# Side-chain replacements in a minibinder for an EthD family reductase

The target was an EthD family reductase from Alteromonadales.

Target sequence: MLRVAVMYPNTIDADFDFDYFQYDHLPLVKKAYQAHGLVNLEFDIAVSTTGDNKAPYLAIAYLSFKDMAAFMAAMKAEGKMVNADVKNYTSIKPTIQISKSATC

Starting binder: QSMEERVRELAEEIEDERPGFAAVLLAFLEKAKTNPALQRLFREMLRAAKKVESVDDKIEIAFDYAERMNEVVESQ

Modelled complex:
């Protein structure tokens, strides 16, 4: 499985509409990518971190795809529309990581 | 300017319109260090992207070449 983590850094001037993200943006992403090999969509909302620090990320979305070809096809077909919706919930530029996912 | 620097510049140019695509290109760039077929595809991609001005055209070129790179990786 290919896993794409979309991580929104907790910066000083961060604006993030958590309700829009959960109830509008992510359902839109799921609907758009389900025809292009999206296997799973989950997300996290930050609670805490260790020490006297802020959580490093406000929110993280996890998209699972069968493989790289599926992810590229999804971005090619729907990525412009999905990206155009981001301004409705945040101005944060996410950090994005592609990983090979496994279970133990 | 090295090929790697040119690829990173192109990827950064595309990233604002297609978040996540830079990570795809950089994954193939790492494999290209030991794969002449991938090195050739990157050089061709950069040459093609230089001939167009719009970000949308560069994105189309980059997706086309990324698909070809994935085919090389999967065939080996």
């Amino acid at each position: 499985m290919l896993r794409v983590a979309v991580m929104y850094p907790n910066t000083i001037d961060a604006d993030f509409d958590f309700d829009y993200f959960q109830y509008d943006h992510l359902p839109l992403v799921k609907k758009a990518y389900q025809a292009h090999g999206l296997v799973n969509l989950e997300f996290d909302i930050a609670v805490s971190t260790t020490g006297d620090n802020k959580a490093p990320y406000l929110a993280i979305a996890y998209l699972s795809f069968k493989d790289m070809a599926a992810f590229m096809a999804a971005m090619k077909a729907e990525g412009k529309m999905v990206n155009a919706d981001v301004k409705n919930y945040t101005s944060i530029k996410p950090t994005i990581q592609i990983s090979k996912s496994a279970t133990c | 300017q090295s090929m790697e620097e040119r690829v990173r510049e192109l990827a950064e140019e595309i990233e604002d319109e297609r978040p996540g695509f830079a990570a795809v290109l950089l994954a193939f760039l790492e494999k290209a260090k030991t794969n002449p077929a991938l090195q050739r595809l990157f050089r061709e991609m950069l040459r093609a992207a230089k001939k167009v001005e719009s970000v949308d055209d560069k994105i189309e070129i980059a997706f086309d070449y990324a698909e070809r790179m994935n085919e090389v990786v999967e065939s080996q």

All structures and binding outcomes described here were predicted by computer, and none was measured.

## Binder helix 4 and the target's methionines

The first mutant changed two residues in binder helix 4: aspartate 56 to serine and alanine 66 to histidine. Asp56 had grazed the target's Lys80, and Ala66 its Met72. The mutant ranked far lower than the starting design, which remained the incumbent. His66 rested on Met72, but Ser56 made no lasting contact and the binder's Asn70 lost Met72. The ring may have crowded that spot, though either replacement could have been responsible.

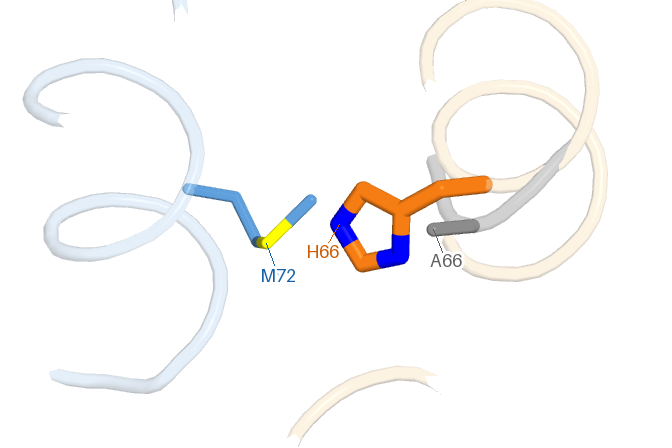
Alanine 66 to histidine beside Met72, with the old side chain gray, the new one orange and target residues blue. Dashes in these pictures mark polar contacts in a single prediction; the description keeps to bonds found in a majority of the models.

In the same helix, phenylalanine 63 to arginine was paired with glutamate 67 to aspartate. Phe63 had covered the target's Met72, Met75 and Lys76, while Glu67 formed a salt bridge with Lys76. The modelled interface deteriorated sharply. Arg63 kept only Lys76, and Asp67 lost the bridge. A positive side chain was probably a poor cover for two greasy methionines next to a lysine.

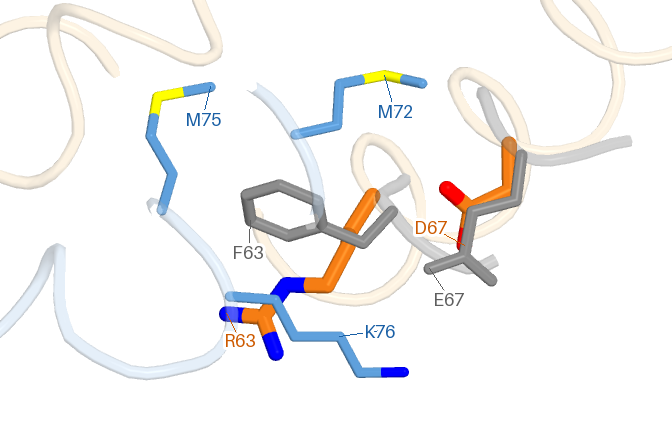
Phenylalanine 63 to arginine and glutamate 67 to aspartate, with the target's Met72, Met75 and Lys76.

Next came phenylalanine 63 to tryptophan with alanine 66 to methionine, at positions that had respectively covered that patch and skimmed the target's Met72. This mutant ranked lower. Trp63 retained the patch and Met66 still only skimmed Met72, while the binder's Phe21 lost the target's Met75 and its Arg18 lost Gly79. The added bulk may have disturbed neighbouring packing.

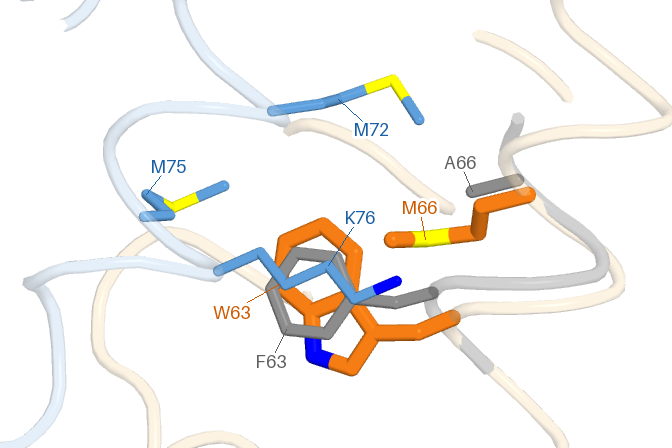
Phenylalanine 63 to tryptophan and alanine 66 to methionine, with the target's Met72, Met75 and Lys76.

## Binder helices 1 and 2 and their connecting loop

Glutamate 17 to threonine, in helix 1, accompanied glutamate 67 to isoleucine. Glu17 had brushed the target's Gly79 and Asn83, and Glu67 had paired with its Lys76. The ranking was essentially unchanged, and the incumbent stayed. Thr17 remained peripheral and Ile67 only grazed Met72. The binder's Glu60 took over the bridge to Lys76, which may have compensated.

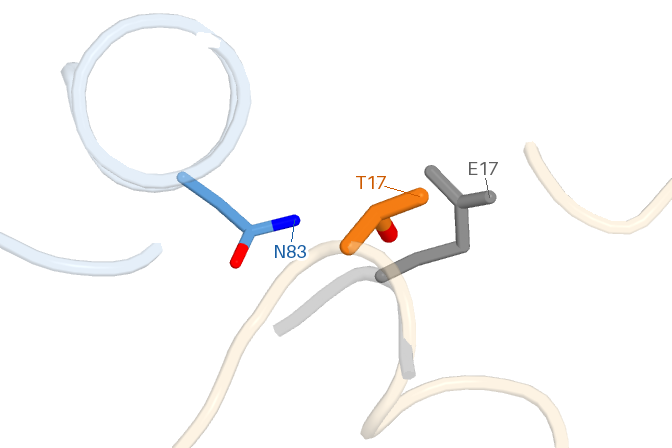
Glutamate 17 to threonine beside the target's Asn83.

The next replacements were glutamate 15 to tryptophan in helix 1 and phenylalanine 28 to tryptophan in helix 2. Glu15 had lightly touched the target's Lys93 and Ile96, and Phe28 its Met68 and Met72. The modelled interface deteriorated. Both tryptophans settled against those partners, but the binder lost Asp16's bridge to Lys93, Ala23's contact with Ile98 and Val24's with Met72. The large rings possibly held the smaller residues off the surface.

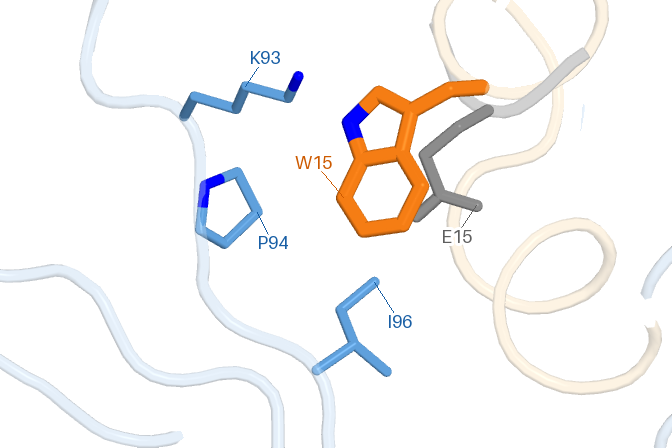
Glutamate 15 to tryptophan, with the target's Lys93, Pro94 and Ile96.

Glutamate 17 to leucine was combined with alanine 23 to serine. Glu17 had skimmed the target's Gly79 and Asn83, while Ala23, in helix 2, lay against Ile98 on a target strand. The pair ranked below the incumbent. Leu17 made only glancing contacts; Ser23 kept Ile98 and hydrogen-bonded to the backbone of Ile96. That bond may not have repaid the cost of taking a hydroxyl out of water, although the leucine could also have contributed.

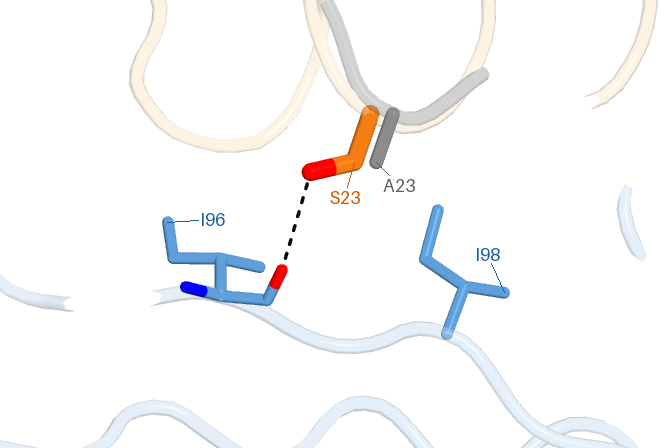
Alanine 23 to serine, with the target's Ile96 and Ile98.

Another mutant joined phenylalanine 28 to tryptophan with glutamate 67 to aspartate. Phe28 had brushed the target's Met68 and Met72, and Glu67 had bridged to its Lys76. The result ranked much lower. Trp28 lay against both methionines, while Asp67 lost the bridge. Since isoleucine had been tolerated at 67, the missing bridge alone seemed an inadequate explanation; aspartate's poor fit to helices might have mattered.

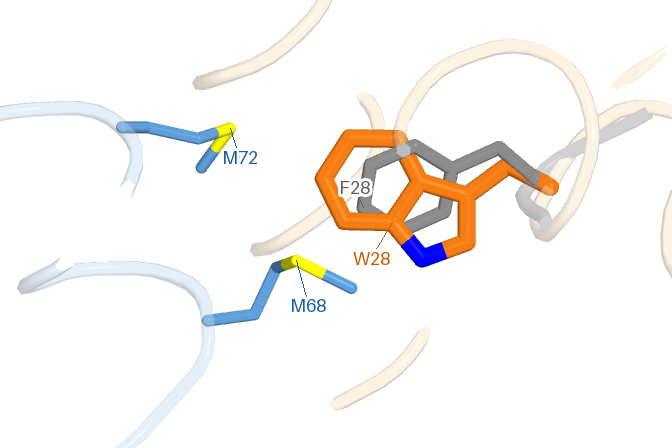
Phenylalanine 28 to tryptophan, with the target's Met68 and Met72.

Arginine 18 to methionine, in the loop, came with alanine 27 to valine in helix 2. Arg18 had hydrogen-bonded to the backbone of the target's Met75 and leaned on Gly79 and Lys80; Ala27 had no consistent partner. The modelled interface improved, and this mutant became the incumbent. Met18 nestled against Met75, Gly79 and Lys80, and Val27 reached the target's Ile98. The binder's Glu15 took over the Lys93 bridge from Asp16, and its Glu17 paired with Lys80. Added nonpolar contact and the removal of a positive charge beside Lys80 were both plausible causes, but neither replacement was tested alone.

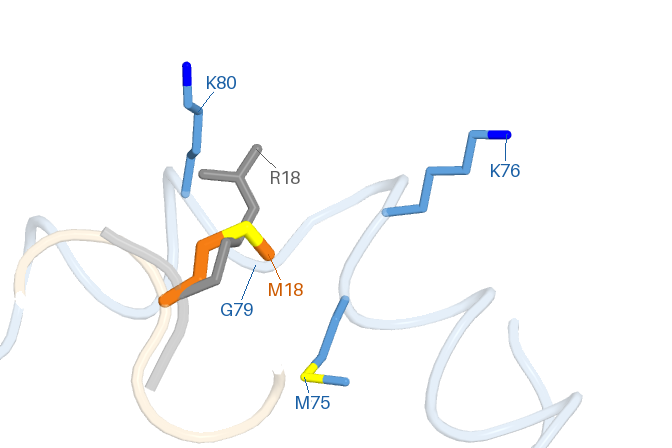
Arginine 18 to methionine, with the target's Met75, Lys76, Gly79 and Lys80.

On this background, alanine 23 to isoleucine was tried with glutamate 67 to aspartate. Ala23 now lay against the target's Ile96 and Ile98, and Glu67 still paired with its Lys76. A steep deterioration of the modelled interface followed. Ile23 kept both partners, but Asp67 lost its bridge, and the binder's Pro19 and Phe28 lost Ile96 and Met68 respectively. Isoleucine may have been too bulky, though Asp67 had already appeared in other large drops.

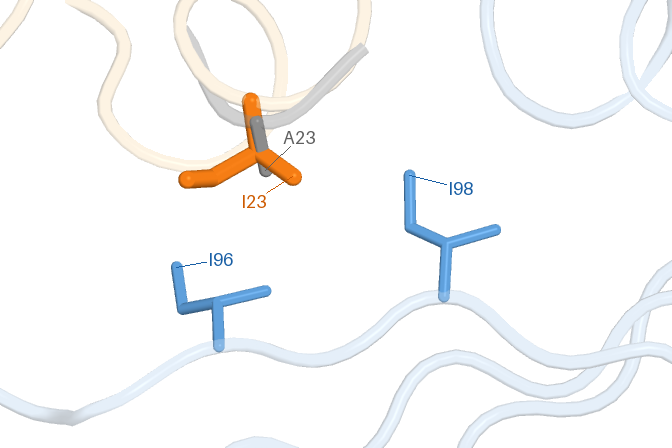
Alanine 23 to isoleucine, with the target's Ile96 and Ile98.

## The methionine patch and its polar rim

Glutamate 15 to aspartate was paired with phenylalanine 63 to lysine. Glu15 had both leaned on and bridged to the target's Lys93, and Phe63 had spanned its Met72, Met75 and Lys76. This mutant ranked lower. Asp15 kept only the salt bridge, and Lys63 touched only Lys76. As with arginine, giving up the methionines and setting like charges together was a likely cost.

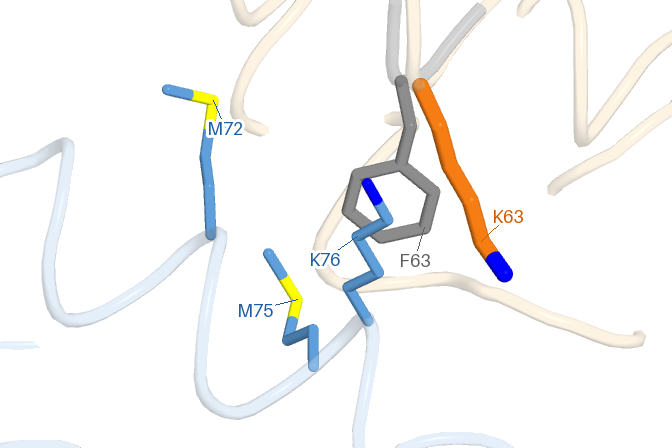
Phenylalanine 63 to lysine, with the target's Met72, Met75 and Lys76.

Valine 24 to phenylalanine and phenylalanine 63 to asparagine followed. Val24, in helix 2, had sat among the target's Met68, Phe71 and Met72, and Phe63 had covered the adjoining patch. The mutant ranked far below the incumbent. Its position on the target could not be predicted reliably, so no new contacts could be assigned. Overfilling one hydrophobic site while putting a small polar group at the other was a possible cause.

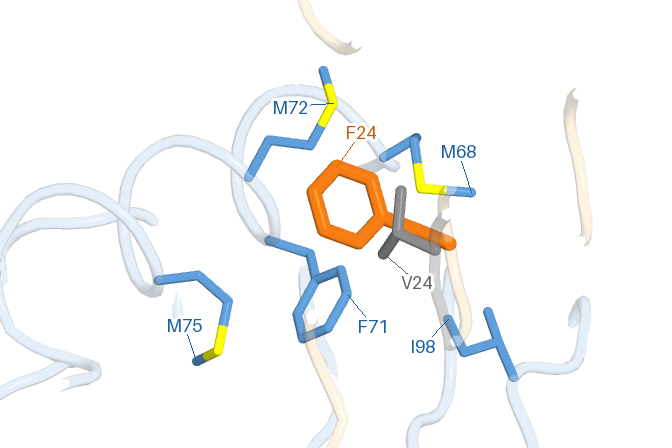
Valine 24 to phenylalanine, with the target's Met68, Phe71, Met72, Met75 and Ile98.

The next mutant carried glutamate 17 to threonine and, in helix 4, isoleucine 59 to glutamine. Glu17 had bridged to the target's Lys80 and made a backbone hydrogen bond to Asn83; Ile59 had just reached Lys80. The modelled interface held roughly level, and the incumbent was kept. Thr17 lost both interactions, the binder's Asp16 lost its backbone bond to Asn83, and Gln59 still only grazed Lys80. These polar links apparently contributed little, perhaps because water competed for them.

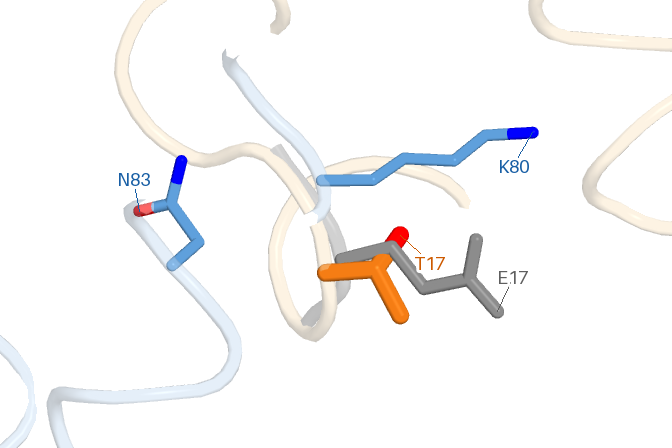
Glutamate 17 to threonine, with the target's Lys80 and Asn83.

Glutamate 17 to tyrosine was then combined with glutamate 67 to serine. Glu17 had engaged the target's Lys80 and Asn83, and Glu67 its Lys76. The mutant ranked about level with the incumbent, which stayed. Tyr17 merely brushed Asn83 and Ser67 Met72, while the binder's Met18 lost Met75. Both salt bridges therefore seemed dispensable. The contacts did not explain why serine was tolerated at 67 when every aspartate mutant there fared so poorly.

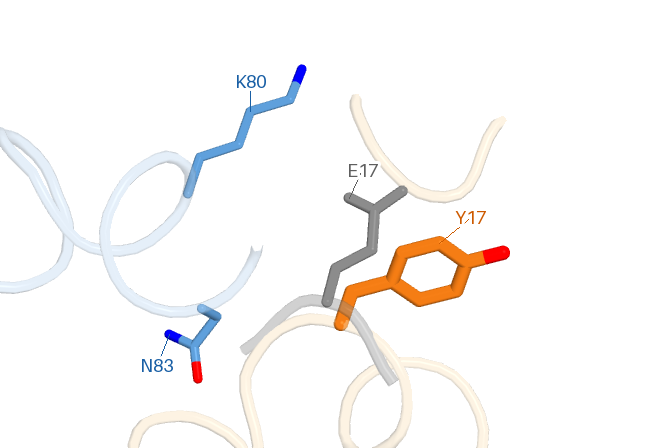
Glutamate 17 to tyrosine, with the target's Lys80 and Asn83.

Helix 4 next received aspartate 56 to tryptophan and phenylalanine 63 to tryptophan. In the incumbent, Asp56 bridged to the target's Lys80, and Phe63 covered its Met72, Met75 and Lys76. The ranking hardly moved, and neither replacement was kept. Trp56 lay against Lys80 and Trp63 retained the patch, though the binder's Asp16 and Glu17 lost polar links. An aromatic ring seemed sufficient at 63, casting suspicion on Met66 in the earlier Trp63 mutant, although the backgrounds differed.

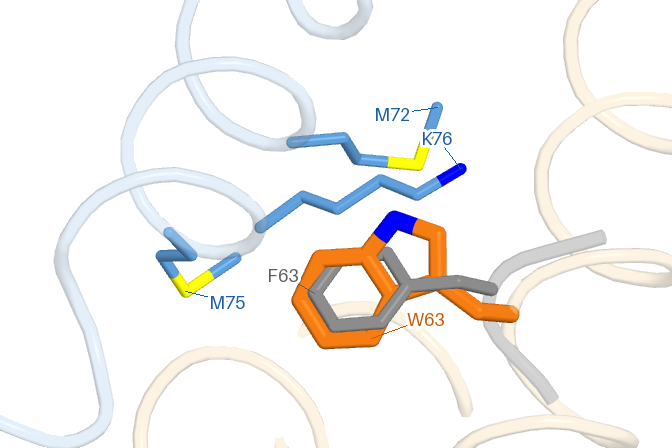
Phenylalanine 63 to tryptophan, with the target's Met72, Met75 and Lys76.

Glutamate 17 to leucine returned, with phenylalanine 28 to glutamine. Glu17 had linked to the target's Lys80 and Asn83, and Phe28 now rested on its Met68. The modelled interface deteriorated. Leu17 kept only the backbone bond to Asn83, and Gln28 found no regular partner. Uncovering Met68 was a plausible cost, but both Leu17 mutants had ranked lower, so leucine could not be cleared.

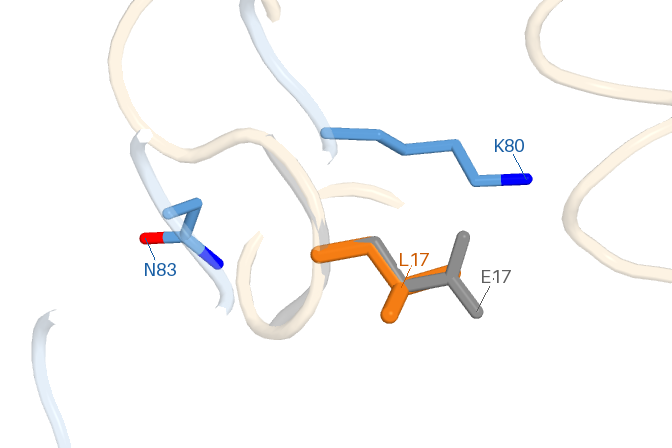
Glutamate 17 to leucine, with the target's Lys80 and Asn83.

Proline 19 to isoleucine, at the start of helix 2, accompanied aspartate 56 to lysine. Pro19 had lain against the target's Asn83 and Ile96, and Asp56 had paired with its Lys80. This combination ranked lower. Ile19 added contact with the target's Pro94, but Lys56 lost touch with the target, and the bridges from the binder's Glu15 and Glu17 disappeared. Repulsion from Lys80 or the loss of proline's rigidity could have been responsible.

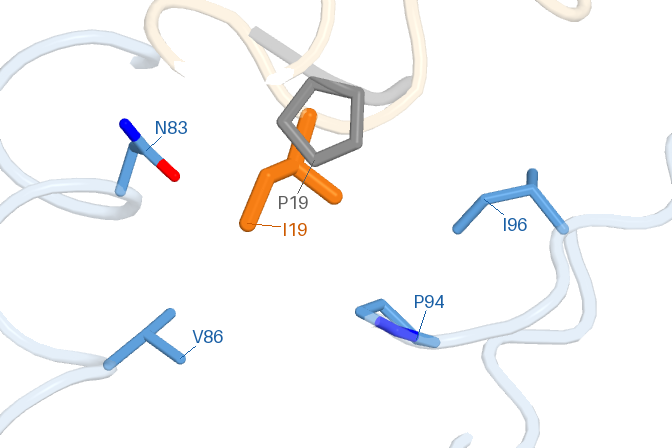
Proline 19 to isoleucine, with the target's Asn83, Val86, Pro94 and Ile96.

## Around the target's Met75 and Asn83

Phenylalanine 21 to leucine, in helix 2, was paired with lysine 50 to glycine in helix 3. Phe21 had rested on the target's Met75, while Lys50 had no persistent target contact. The mutant ranked higher and became the incumbent. Leu21 kept Met75 and Gly50 stayed clear of the target, so the contacts did not explain the gain. Leucine may have fitted more comfortably, or glycine may have acted through the binder's fold or charge.

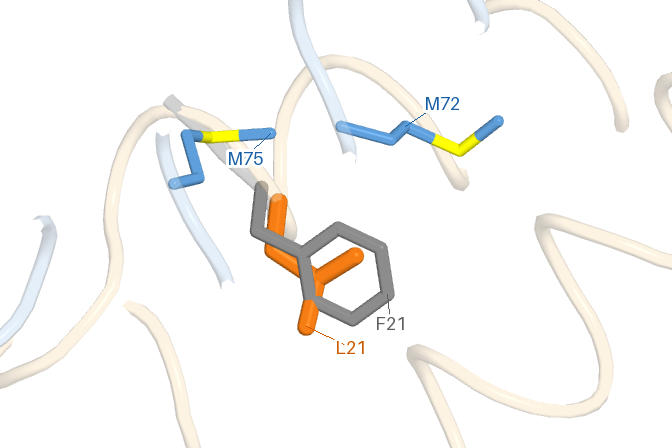
Phenylalanine 21 to leucine, with the target's Met72 and Met75.

Glutamate 17 to aspartate was tried with serine 75 to alanine, in binder helix 4. Glu17 now made only its backbone bond to the target's Asn83, and Ser75 had no regular partner. The modelled interface was much the same, so the incumbent stood. Asp17 preserved the bond and Ala75 stayed away from the target, as might be expected when neither side chain was much engaged.

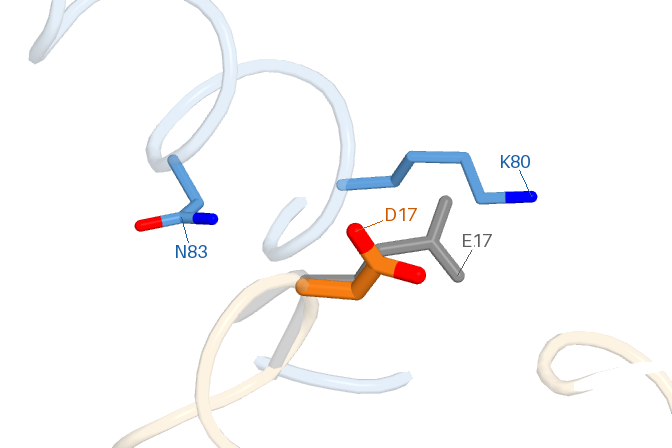
Glutamate 17 to aspartate, with the target's Lys80 and Asn83.

## The resulting interface

The best design carried arginine 18 to methionine, phenylalanine 21 to leucine, alanine 27 to valine and lysine 50 to glycine. It ranked far higher than the starting design, and its interface was predicted with confidence.

Final binder: QSMEERVRELAEEIEDEMPGLAAVLLVFLEKAKTNPALQRLFREMLRAAGKVESVDDKIEIAFDYAERMNEVVESQ

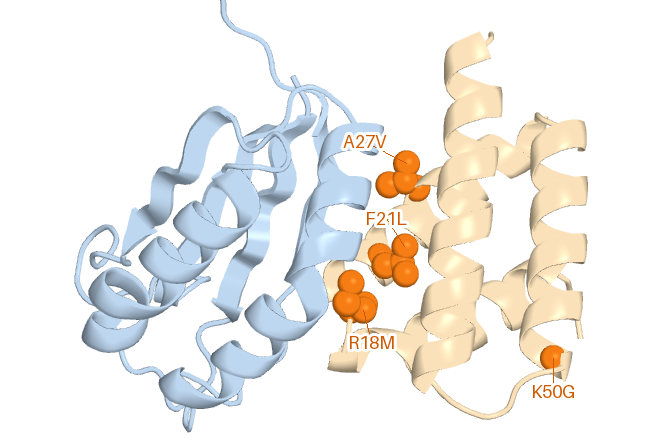
The final complex, with the target pale blue, the binder pale orange and the side chains that differ from the start as orange spheres.

The predictions favored nonpolar side chains of fitting size over the target's methionine-rich helical surface and nearby strand. The binder's Met18 and Leu21 covered Met75, Val24 sat among Met68, Phe71 and Met72, and Phe28 and Asn70 met Met68, with Asn70 also touching Met72. Along the strand, the binder's Pro19, Ala23 and Val27 covered Ile96 and Ile98. At binder position 63, over the target's Met75 and Lys76, the predictions favored an aromatic ring: tryptophan was tolerated once, whereas every charged or small polar replacement came in a lower-ranking mutant.

At the rim, the binder's Glu15, Asp56 and Glu67 paired with the target's Lys93, Lys80 and Lys76, though the bridges from 56 and 67 appeared replaceable. Binder position 17 accepted threonine, tyrosine or aspartate.

Because all replacements came in pairs, the cautions remained inferences. The predictions disfavored aspartate at 67, positive charges facing the target's lysines, polar residues at 23 or 28, leucine at 17, and extra bulk at 15, 23, 24, 28 or 66. They favored a snug hydrophobic fit, and additional contacts alone did not ensure stronger predicted binding.